# Nanobody replacements at a helix and loop site on a Litoreibacter lipocalin

A phenylalanine on one of the target's helices stood out at this site, with five side chains of the starting nanobody gathered around it. The target was an apolipoprotein D and lipocalin family protein from Litoreibacter, possibly a single domain of it.

Target sequence: MKHWVAAIGFLALAACAPKPAFVPDGFRDTNIPITSSTRFDPKRFAGDWRVIESFERTPREVAISRVSFRPEAGGYRYIPQAAISPLAADAEGAAWPLYSIGQFGRLLPEEGDPIWVIWVDEDHRTAVLGTPSGRFGMIINRTSKLRADRLAAAREILAFNGYDLAQLRKVSP

Starting nanobody: QLQLVESGGGLVQAGGSMRLSCAASRNIATDPVGWHRQAPGKQRELVAKIDGPKPYIADSVKGRFTISRDNTKNTVYLQMNSLKVEDTAVYYCAAYDQGLSILYWGQGTQVTVSS

Computed backbone of the complex, before any changes:
């Protein structure tokens, strides 16, 4: 089962009613400007992260629970992992997308949505990731535990950038 | 640290106009700035945001509200025209410091629209 990994969060959503402008499978109003953090440091950001909350429509058992940004070729190999699957050990490096490091924490793929580091704390222990289309968004932390005040701040950042927090889901360890 | 102070609120007749100001304690020319409002018993909602060349205005106030900034005064404005009773709320300014990754909020200013 690899459809959520290959799509990196693509889901079809046919929104009804006079709602803000959501793209198909998107979780943010694209009329609202999105920004990224100028604090981003590529060396400090690299490595393994736990997904605390994410915008996700797949069943919880197969939702992405860990992500790794492995330095490679001046950028990152992005390695997602579901809670019940140790993908990193079995995956070929070339099978996962390679992101180049753009300005201001904007990670640029060869194709598809970029990953923007919208927010990151000084020590790069907690971060908020998203993308202009809104098809992707998550709160990540170095460990599976995130203090409530830091989680609240991260959720405010998502809302400020147009994400619909009603659709944000906790990711089970 | 960034301080934001909203002003310009008060009582206004329906159909009237009002301009809110968000004065910042430092230069915010490149910071994303949003105006939010919270009516009694309702959740806070974003009504306008300026970040880059094209401002965002929420559908509920589109054509009536505009957002602008004056960088010489470190101030962001919300111009509210054709005010309706349902625009009654506390209006909050928020600015995102991209370098510190902190979202700062002002204390709010009351806008009351009477029929």
């Amino acid at each position: 089962m690899k459809h959520w990994v290959a799509a990196i969060g693509f889901l079809a959503l046919a929104a009804c009613a006079p709602k803000p402008a959501f793209v198909p499978d998107g979780f943010r109003d694209t009329n609202i400007p999105i920004t990224s953090s100028t604090r981003f440091d590529p060396k400090r950001f690299a490595g393994d992260w736990r997904v605390i909350e994410s915008f996700e429509r797949t069943p919880r058992e197969v939702a992405i629970s860990r992500v790794s940004f492995r330095p490679e070729a001046g950028g990152y190999r992005y390695i997602p992992q579901a809670a019940i699957s140790p993908l990193a050990a079995d995956a070929e490096g070339a099978a996962w997308p390679l992101y180049s490091i753009g300005q201001f924490g904007r990670l640029l793929p060869e194709e598809g949505d970029p990953i923007w580091v919208i927010w990151v704390d000084e020590d790069h222990r907690t971060a908020v990731l998203g993308t202009p289309s809104g098809r992707f968004g998550m709160i990540i932390n170095r460990t599976s535990k995130l203090r409530a005040d830091r989680l609240a701040a991260a959720r405010e950042i998502l809302a400020f950038n147009g994400y619909d927090l009603a659709q944000l889901r906790k990711v089970s360890p | 640290q960034l301080q934001l102070v909203e002003s310009g609120g008060g009582l206004v007749q329906a159909g009237g106009s009002m301009r809110l100001s968000c004065a910042a304690s430092r230069n915010i020319a490149t910071d994303p700035v949003g105006w939010h409002r919270q009516a009694p018993g309702k959740q806070r909602e974003l009504v306008a945001k300026i970040d880059g060349p094209k401002p965002y205005i929420a559908d509920s106030v589109k054509g009536r509200f505009t957002i602008s900034r004056d960088n010489t005064k470190n101030t962001v404005y919300l111009q509210m025209n054709s005010l309706k009773v349902e625009d009654t709320a506390v209006y909050y300014c928020a600015a995102y410091d991209q370098g510190l990754s902190i979202l700062y909020w002002g204390q709010g200013t009351q806008v009351t629209v009477s029929s």

Every structure and outcome here came from computation, and none was measured in an experiment. Numbering runs sequentially along each chain and follows no antibody scheme.

That phenylalanine, target Phe160, met binder Pro32, His36, Lys49, Tyr96 and Leu103. The binder's CDR2 lay against the target loop at Asn31 to Pro33, while CDR3 followed Thr35 to Arg39 and reached the strand carrying Trp119. Each candidate was made from and compared with the reference, meaning the best design so far, initially the starting nanobody.

## D51I, K54Y and Y96I

Combining D51I and K54Y in CDR2 with Y96I in CDR3 was predicted to be strongly deleterious. Binder Asp51 had rested on target Pro33, which Lys54 only grazed. Tyr96 had packed against target Thr35, Trp119, Ile157 and Phe160 and hydrogen-bonded to the Ile118 backbone. The candidate had no reliable pose. Losing the tyrosine's ring and hydroxyl was a plausible cause, though the three effects could not be separated.

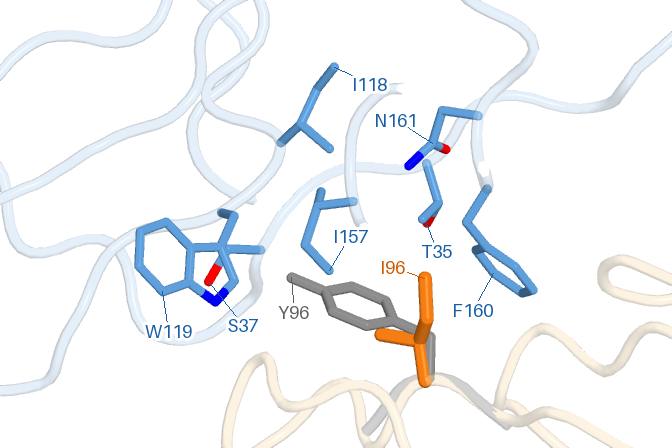
Y96I is overlaid on the reference pose, with the old side chain gray, the new one orange and target residues, including Trp119, Ile157 and Phe160, blue. Each close-up shows one of several predicted models, with close polar atoms joined by dashes; the text counts only contacts that most of the models share.

## G99S and L100P

Predicted affinity decreased sharply with the CDR3 replacements G99S and L100P. The backbone of binder Gly99 had hydrogen-bonded to target Thr38 and Arg39, and that of Leu100 to Arg39. Proline restricts the backbone and lacks an amide hydrogen, so it may have distorted this turn, but the complex was too uncertain to show it.

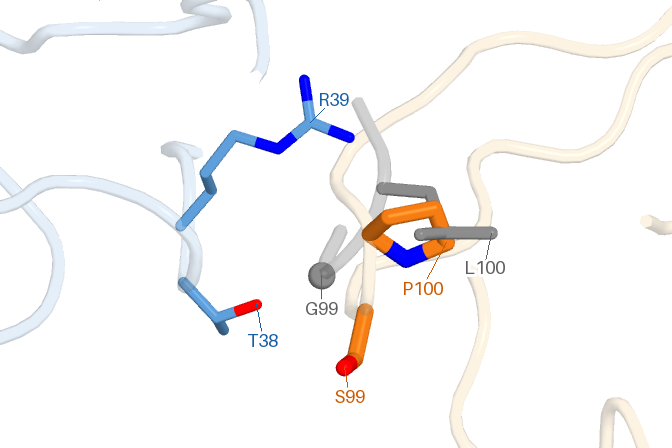
G99S and L100P are shown beside target Thr38 and Arg39.

## Y96L, Q98G and L100E

Three CDR3 replacements, Y96L, Q98G and L100E, brought a large decrease in predicted affinity. Binder Gln98 had made hydrogen bonds along target Thr35 to Thr38, next to the backbone bond from Leu100 to target Arg39. No dependable pose remained. Leucine could not reproduce Tyr96's hydrogen bond, and glycine may have loosened the loop.

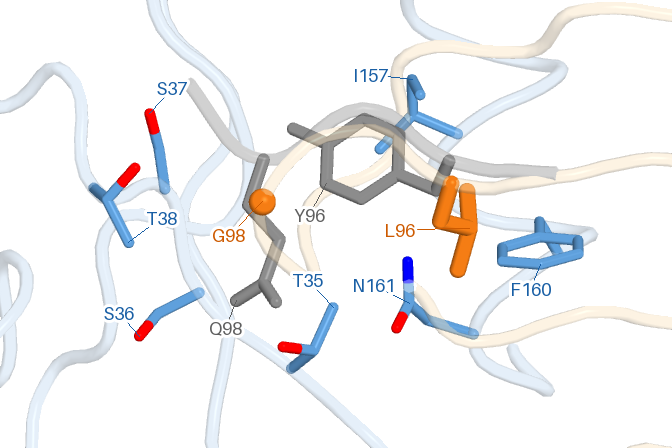
Y96L and Q98G are laid onto the reference pose near target Thr35 to Thr38, Ile157 and Phe160.

## Q98W and L100E

The pair Q98W and L100E was predicted to be highly deleterious. Both binder positions had held the target loop through backbone hydrogen bonds, and their new contacts could not be established. A bulky indole may have fitted poorly beside target Thr35 and Ser36, although this candidate did not isolate it from the glutamate.

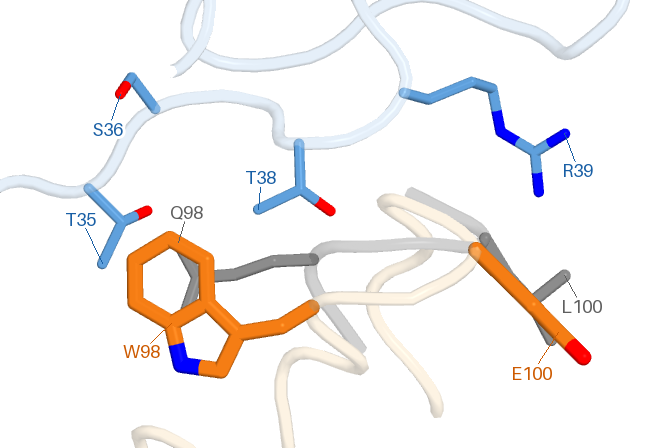
Q98W and L100E appear with target Thr35, Ser36, Thr38 and Arg39.

## V33L and L103F

With V33L in CDR1 and L103F in CDR3, predicted affinity fell steeply. Binder Val33 had just brushed target Phe160, while Leu103 lay against Glu156 and Phe160. Both replacements added bulk near the helix, suggesting crowding, but there was no trustworthy pose to confirm it.

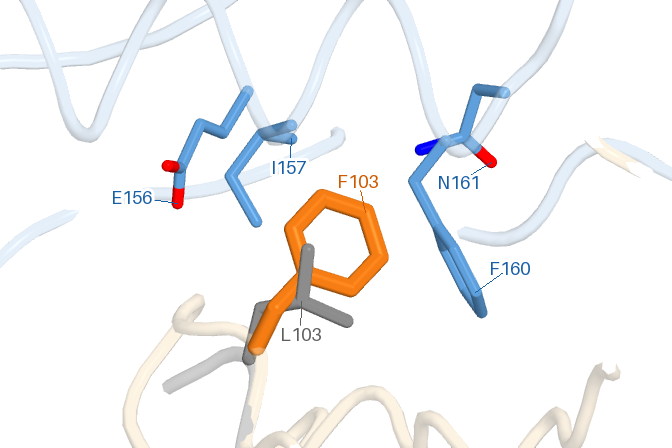
L103F is overlaid on the reference pose beside target Glu156, Ile157, Phe160 and Asn161.

## Y96K and S101T

Y96K with S101T, both in CDR3, was predicted to be deleterious. Binder Ser101 had nestled against target Trp119, forming hydrogen bonds with it, Ser37 and the Val120 backbone. The candidate could not be placed reliably. Threonine's extra methyl may have been awkward there, and lysine would have put a charge among Tyr96's largely nonpolar partners.

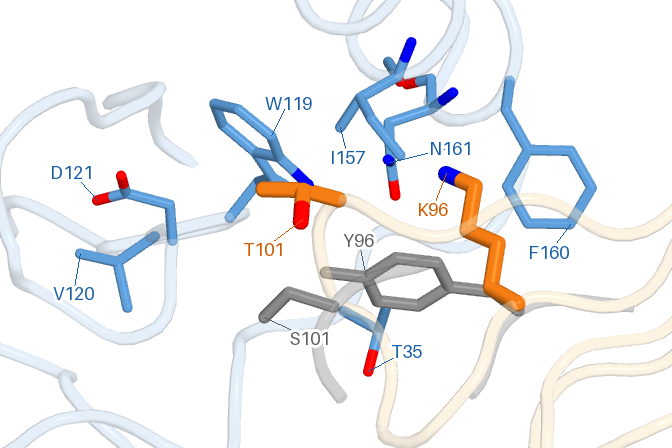
Y96K and S101T are drawn on the reference pose with target Trp119, Val120, Ile157 and Phe160.

## G99W and S101F

A large loss of predicted affinity followed G99W and S101F. The two small binder residues had allowed CDR3 to hydrogen-bond to both the target's loop and its strand. Two large rings probably obstructed that close approach, though the resulting arrangement was unresolved.

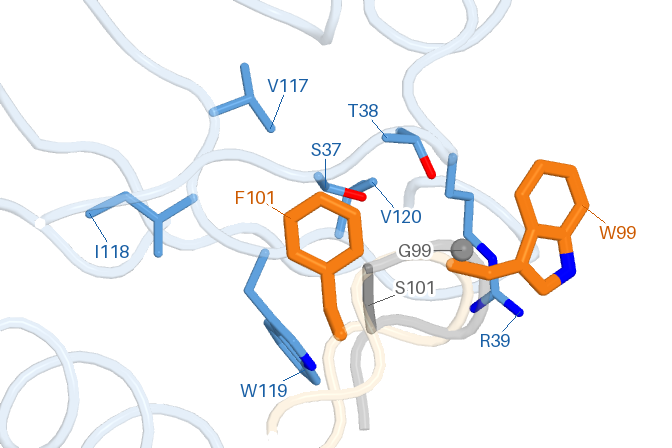
G99W and S101F are superimposed on the reference pose near target Ser37 to Arg39 and Val117 to Val120.

## P32A, Y56Q and S101G

One replacement in each CDR, P32A, Y56Q and S101G, gave a combination predicted to be severely deleterious. Binder Pro32 had contacted target Thr35 and Phe160, and Tyr56 had covered Asn31, Ile32 and Pro33. Both became smaller while Ser101 lost its hydroxyl. Several parts of the interface may have weakened together, and no convincing pose emerged.

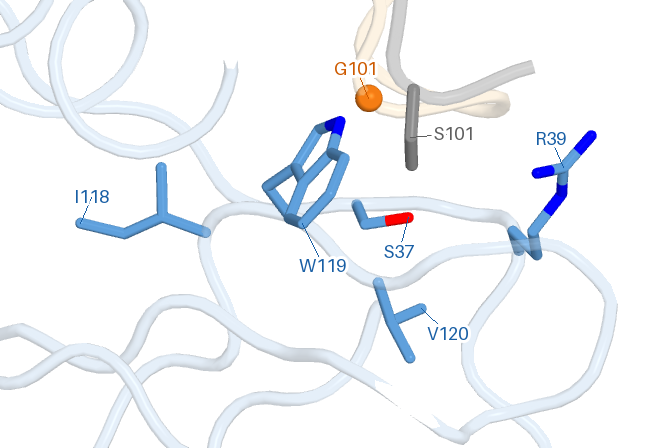
S101G is shown on the reference pose among target Ser37, Arg39 and Ile118 to Val120.

## Y56W and Q98K

Predicted affinity increased with Y56W in CDR2 and Q98K in CDR3, and this candidate became the reference. Binder Trp56 covered the same three target residues as the tyrosine. Lys98 exchanged glutamine's hydrogen bonds to target Thr35 and Ser36 for packing against Thr35, while keeping the backbone bonds to Ser37 and Thr38. Binder framework residue Trp105 also gained contact with target Glu156. Lysine's slender chain may have suited the loop surface, but neither replacement could be credited alone.

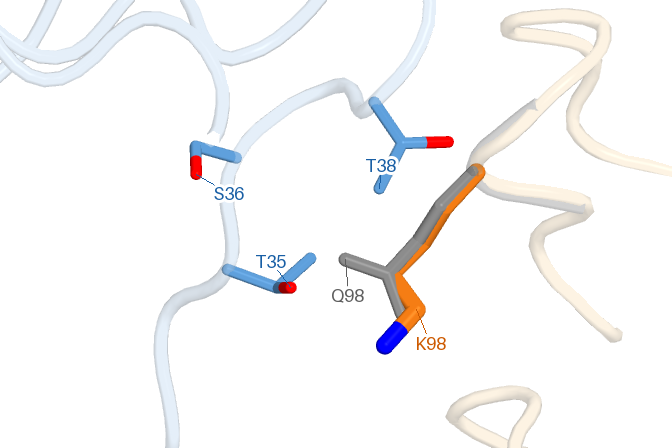
Q98K is shown next to target Thr35, Ser36 and Thr38.

## K49F, Y96V and S101E

K49F in CDR2, together with Y96V and S101E, greatly decreased predicted affinity. Binder Lys49 had bridged the target's loop and helix by hydrogen-bonding to the backbones of Pro33 and Phe160, which a phenylalanine side chain cannot do. Valine shortened position 96, and glutamate put length and charge where serine had fitted. Any of these could explain the lack of a credible pose.

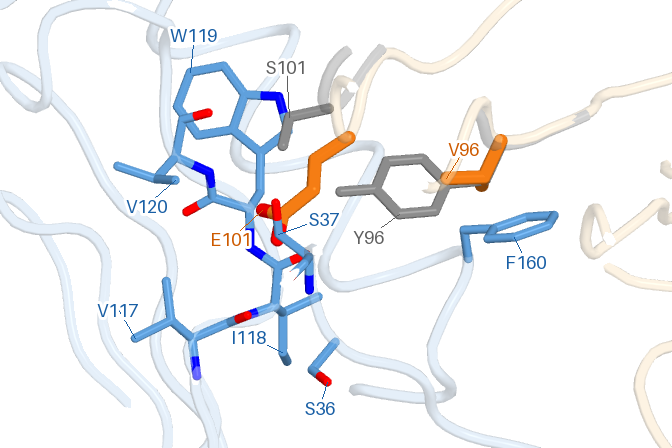
Y96V and S101E are laid onto the reference pose near target Ser37, Ile118, Trp119 and Phe160.

## G99S and L100E

The CDR3 pair G99S and L100E was predicted to be beneficial and was carried forward. In the reference, binder Gly99 had bonded only to target Thr38, whereas the Ser99 backbone reached Arg39 as well. Glu100 kept the backbone bond to Arg39. Serine may have steadied the turn, and glutamate may have complemented the arginine's charge, although no salt bridge was seen. Both replacements had appeared in losing candidates, so a poor combination did not rule out its members.

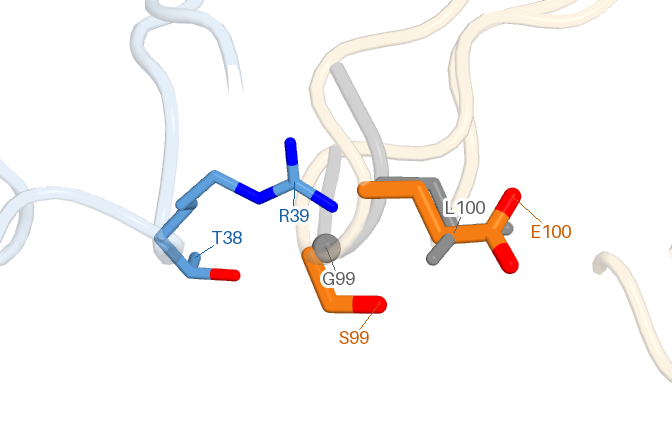
G99S and L100E appear alongside target Thr38 and Arg39.

## K54L and K98E

Predicted affinity dropped far below the reference with K54L in CDR2 and K98E in CDR3. Binder Lys54 had hardly reached target Pro33, but Lys98 had lain against Thr35 and Thr38, with backbone bonds along Ser37 to Arg39. Charge reversal at this more engaged position was a reasonable suspect, unconfirmed because the new pose was uncertain.

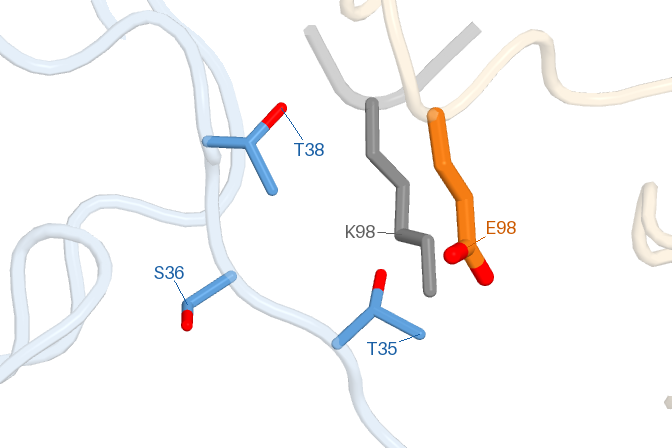
K98E is drawn with target Thr35, Ser36 and Thr38.

## V33A, Y96F and S99D

The set V33A, Y96F and S99D was predicted to be strongly deleterious. Binder Ala33 still skimmed target Phe160. Phe96 kept the tyrosine's packing partners but lost the hydrogen bond to the target Ile118 backbone. Asp99 gained a side-chain bond to target Thr38 and lost the backbone bond to Arg39. Since the ring's packing survived, the lost hydrogen bonds may have mattered, though neither was tested alone.

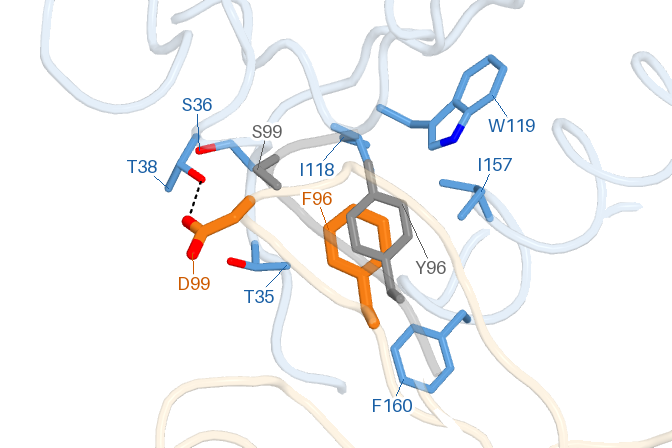
Y96F and S99D are shown among target Thr35, Thr38, Ile118, Trp119 and Phe160.

## W56Y, K98Q and E100R

Together, W56Y, K98Q and E100R caused a steep decrease in predicted affinity. The first two restored starting residues, undoing a favorable pair. The third put a positive charge where binder Glu100 had bonded through its backbone to target Arg39. Repulsion between the arginines was possible, but no reliable contacts were available to check.

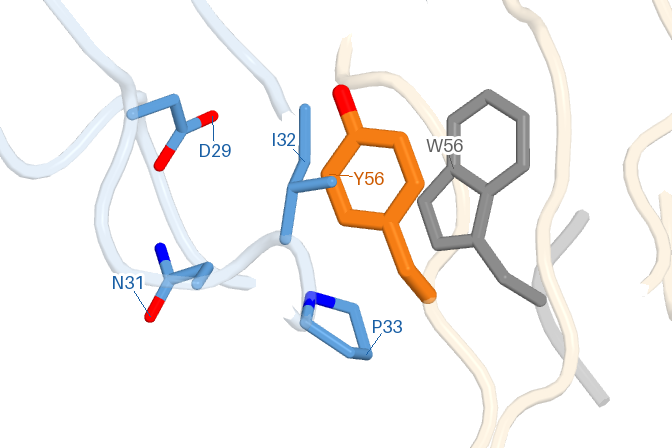
W56Y is shown beside target Asp29, Asn31, Ile32 and Pro33.

## K54A, P55I and W56Y

The adjacent CDR2 replacements K54A, P55I and W56Y increased predicted affinity, giving a new reference. Binder Ala54 settled against target Pro33, which lysine had only grazed. Tyr56 kept target Asn31 and Ile32 but gave up Pro33, and position 55 made no consistent contact before or after. Removing the proline may have let CDR2 reseat, though the contacts explained the gain only partly.

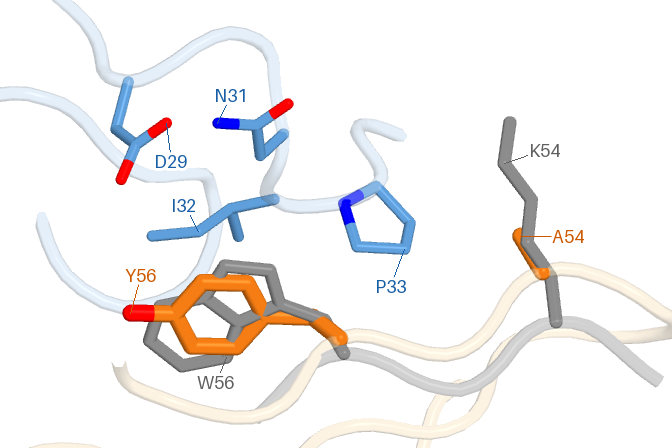
K54A and W56Y appear with target Asp29 and Asn31 to Pro33.

## Y56K and Y96M

Y56K with Y96M was predicted to be highly deleterious, leaving the reference unchanged. The binder lost one ring from target Asn31 and Ile32, and another from Trp119 and the helix, along with the hydroxyl that bonded to Ile118. No firm pose was obtained, perhaps because flexible chains substituted poorly for flat aromatic surfaces.

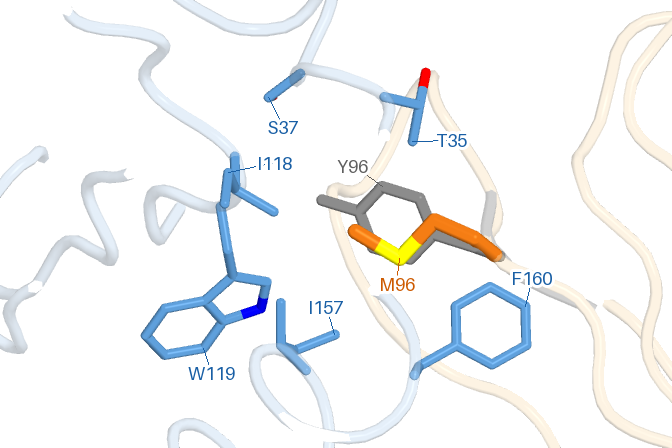
Y96M is overlaid on the reference pose near target Ile118, Trp119, Ile157 and Phe160.

## The design with K54A, P55I, Q98K, G99S and L100E

The best design overall carried these five replacements, with position 56 back at tyrosine. Its predicted affinity was far above that of the start, and its interface was modelled with confidence.

Final sequence: QLQLVESGGGLVQAGGSMRLSCAASRNIATDPVGWHRQAPGKQRELVAKIDGPAIYIADSVKGRFTISRDNTKNTVYLQMNSLKVEDTAVYYCAAYDKSESILYWGQGTQVTVSS

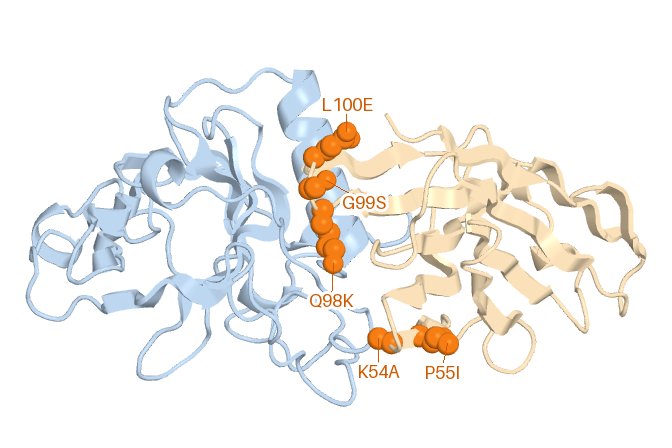
The whole final complex is shown with the target pale blue, the binder pale orange and side chains that differ from the start as orange spheres.

## What the target wants from a binder

The predictions favored keeping the binder's core around target Phe160 and Trp119: Tyr96 with both ring and hydroxyl, a small polar Ser101, the bridging Lys49, and compact packing from Pro32, His36 and Leu103. Along target Thr35 to Arg39, they favored a CDR3 that preserved its backbone hydrogen bonds, best with Lys98, Ser99 and Glu100. Near target Asn31 to Pro33, they favored an aromatic residue at binder position 56, best accompanied by Ala54 and Ile55.

The predictions argued against combinations that replaced Tyr96 or Ser101, added bulk at 33 and 103, or put glycine, tryptophan or glutamate at 98, tryptophan or aspartate at 99, or proline or arginine at 100. Every candidate changed several residues, so each single-position preference remains an inference.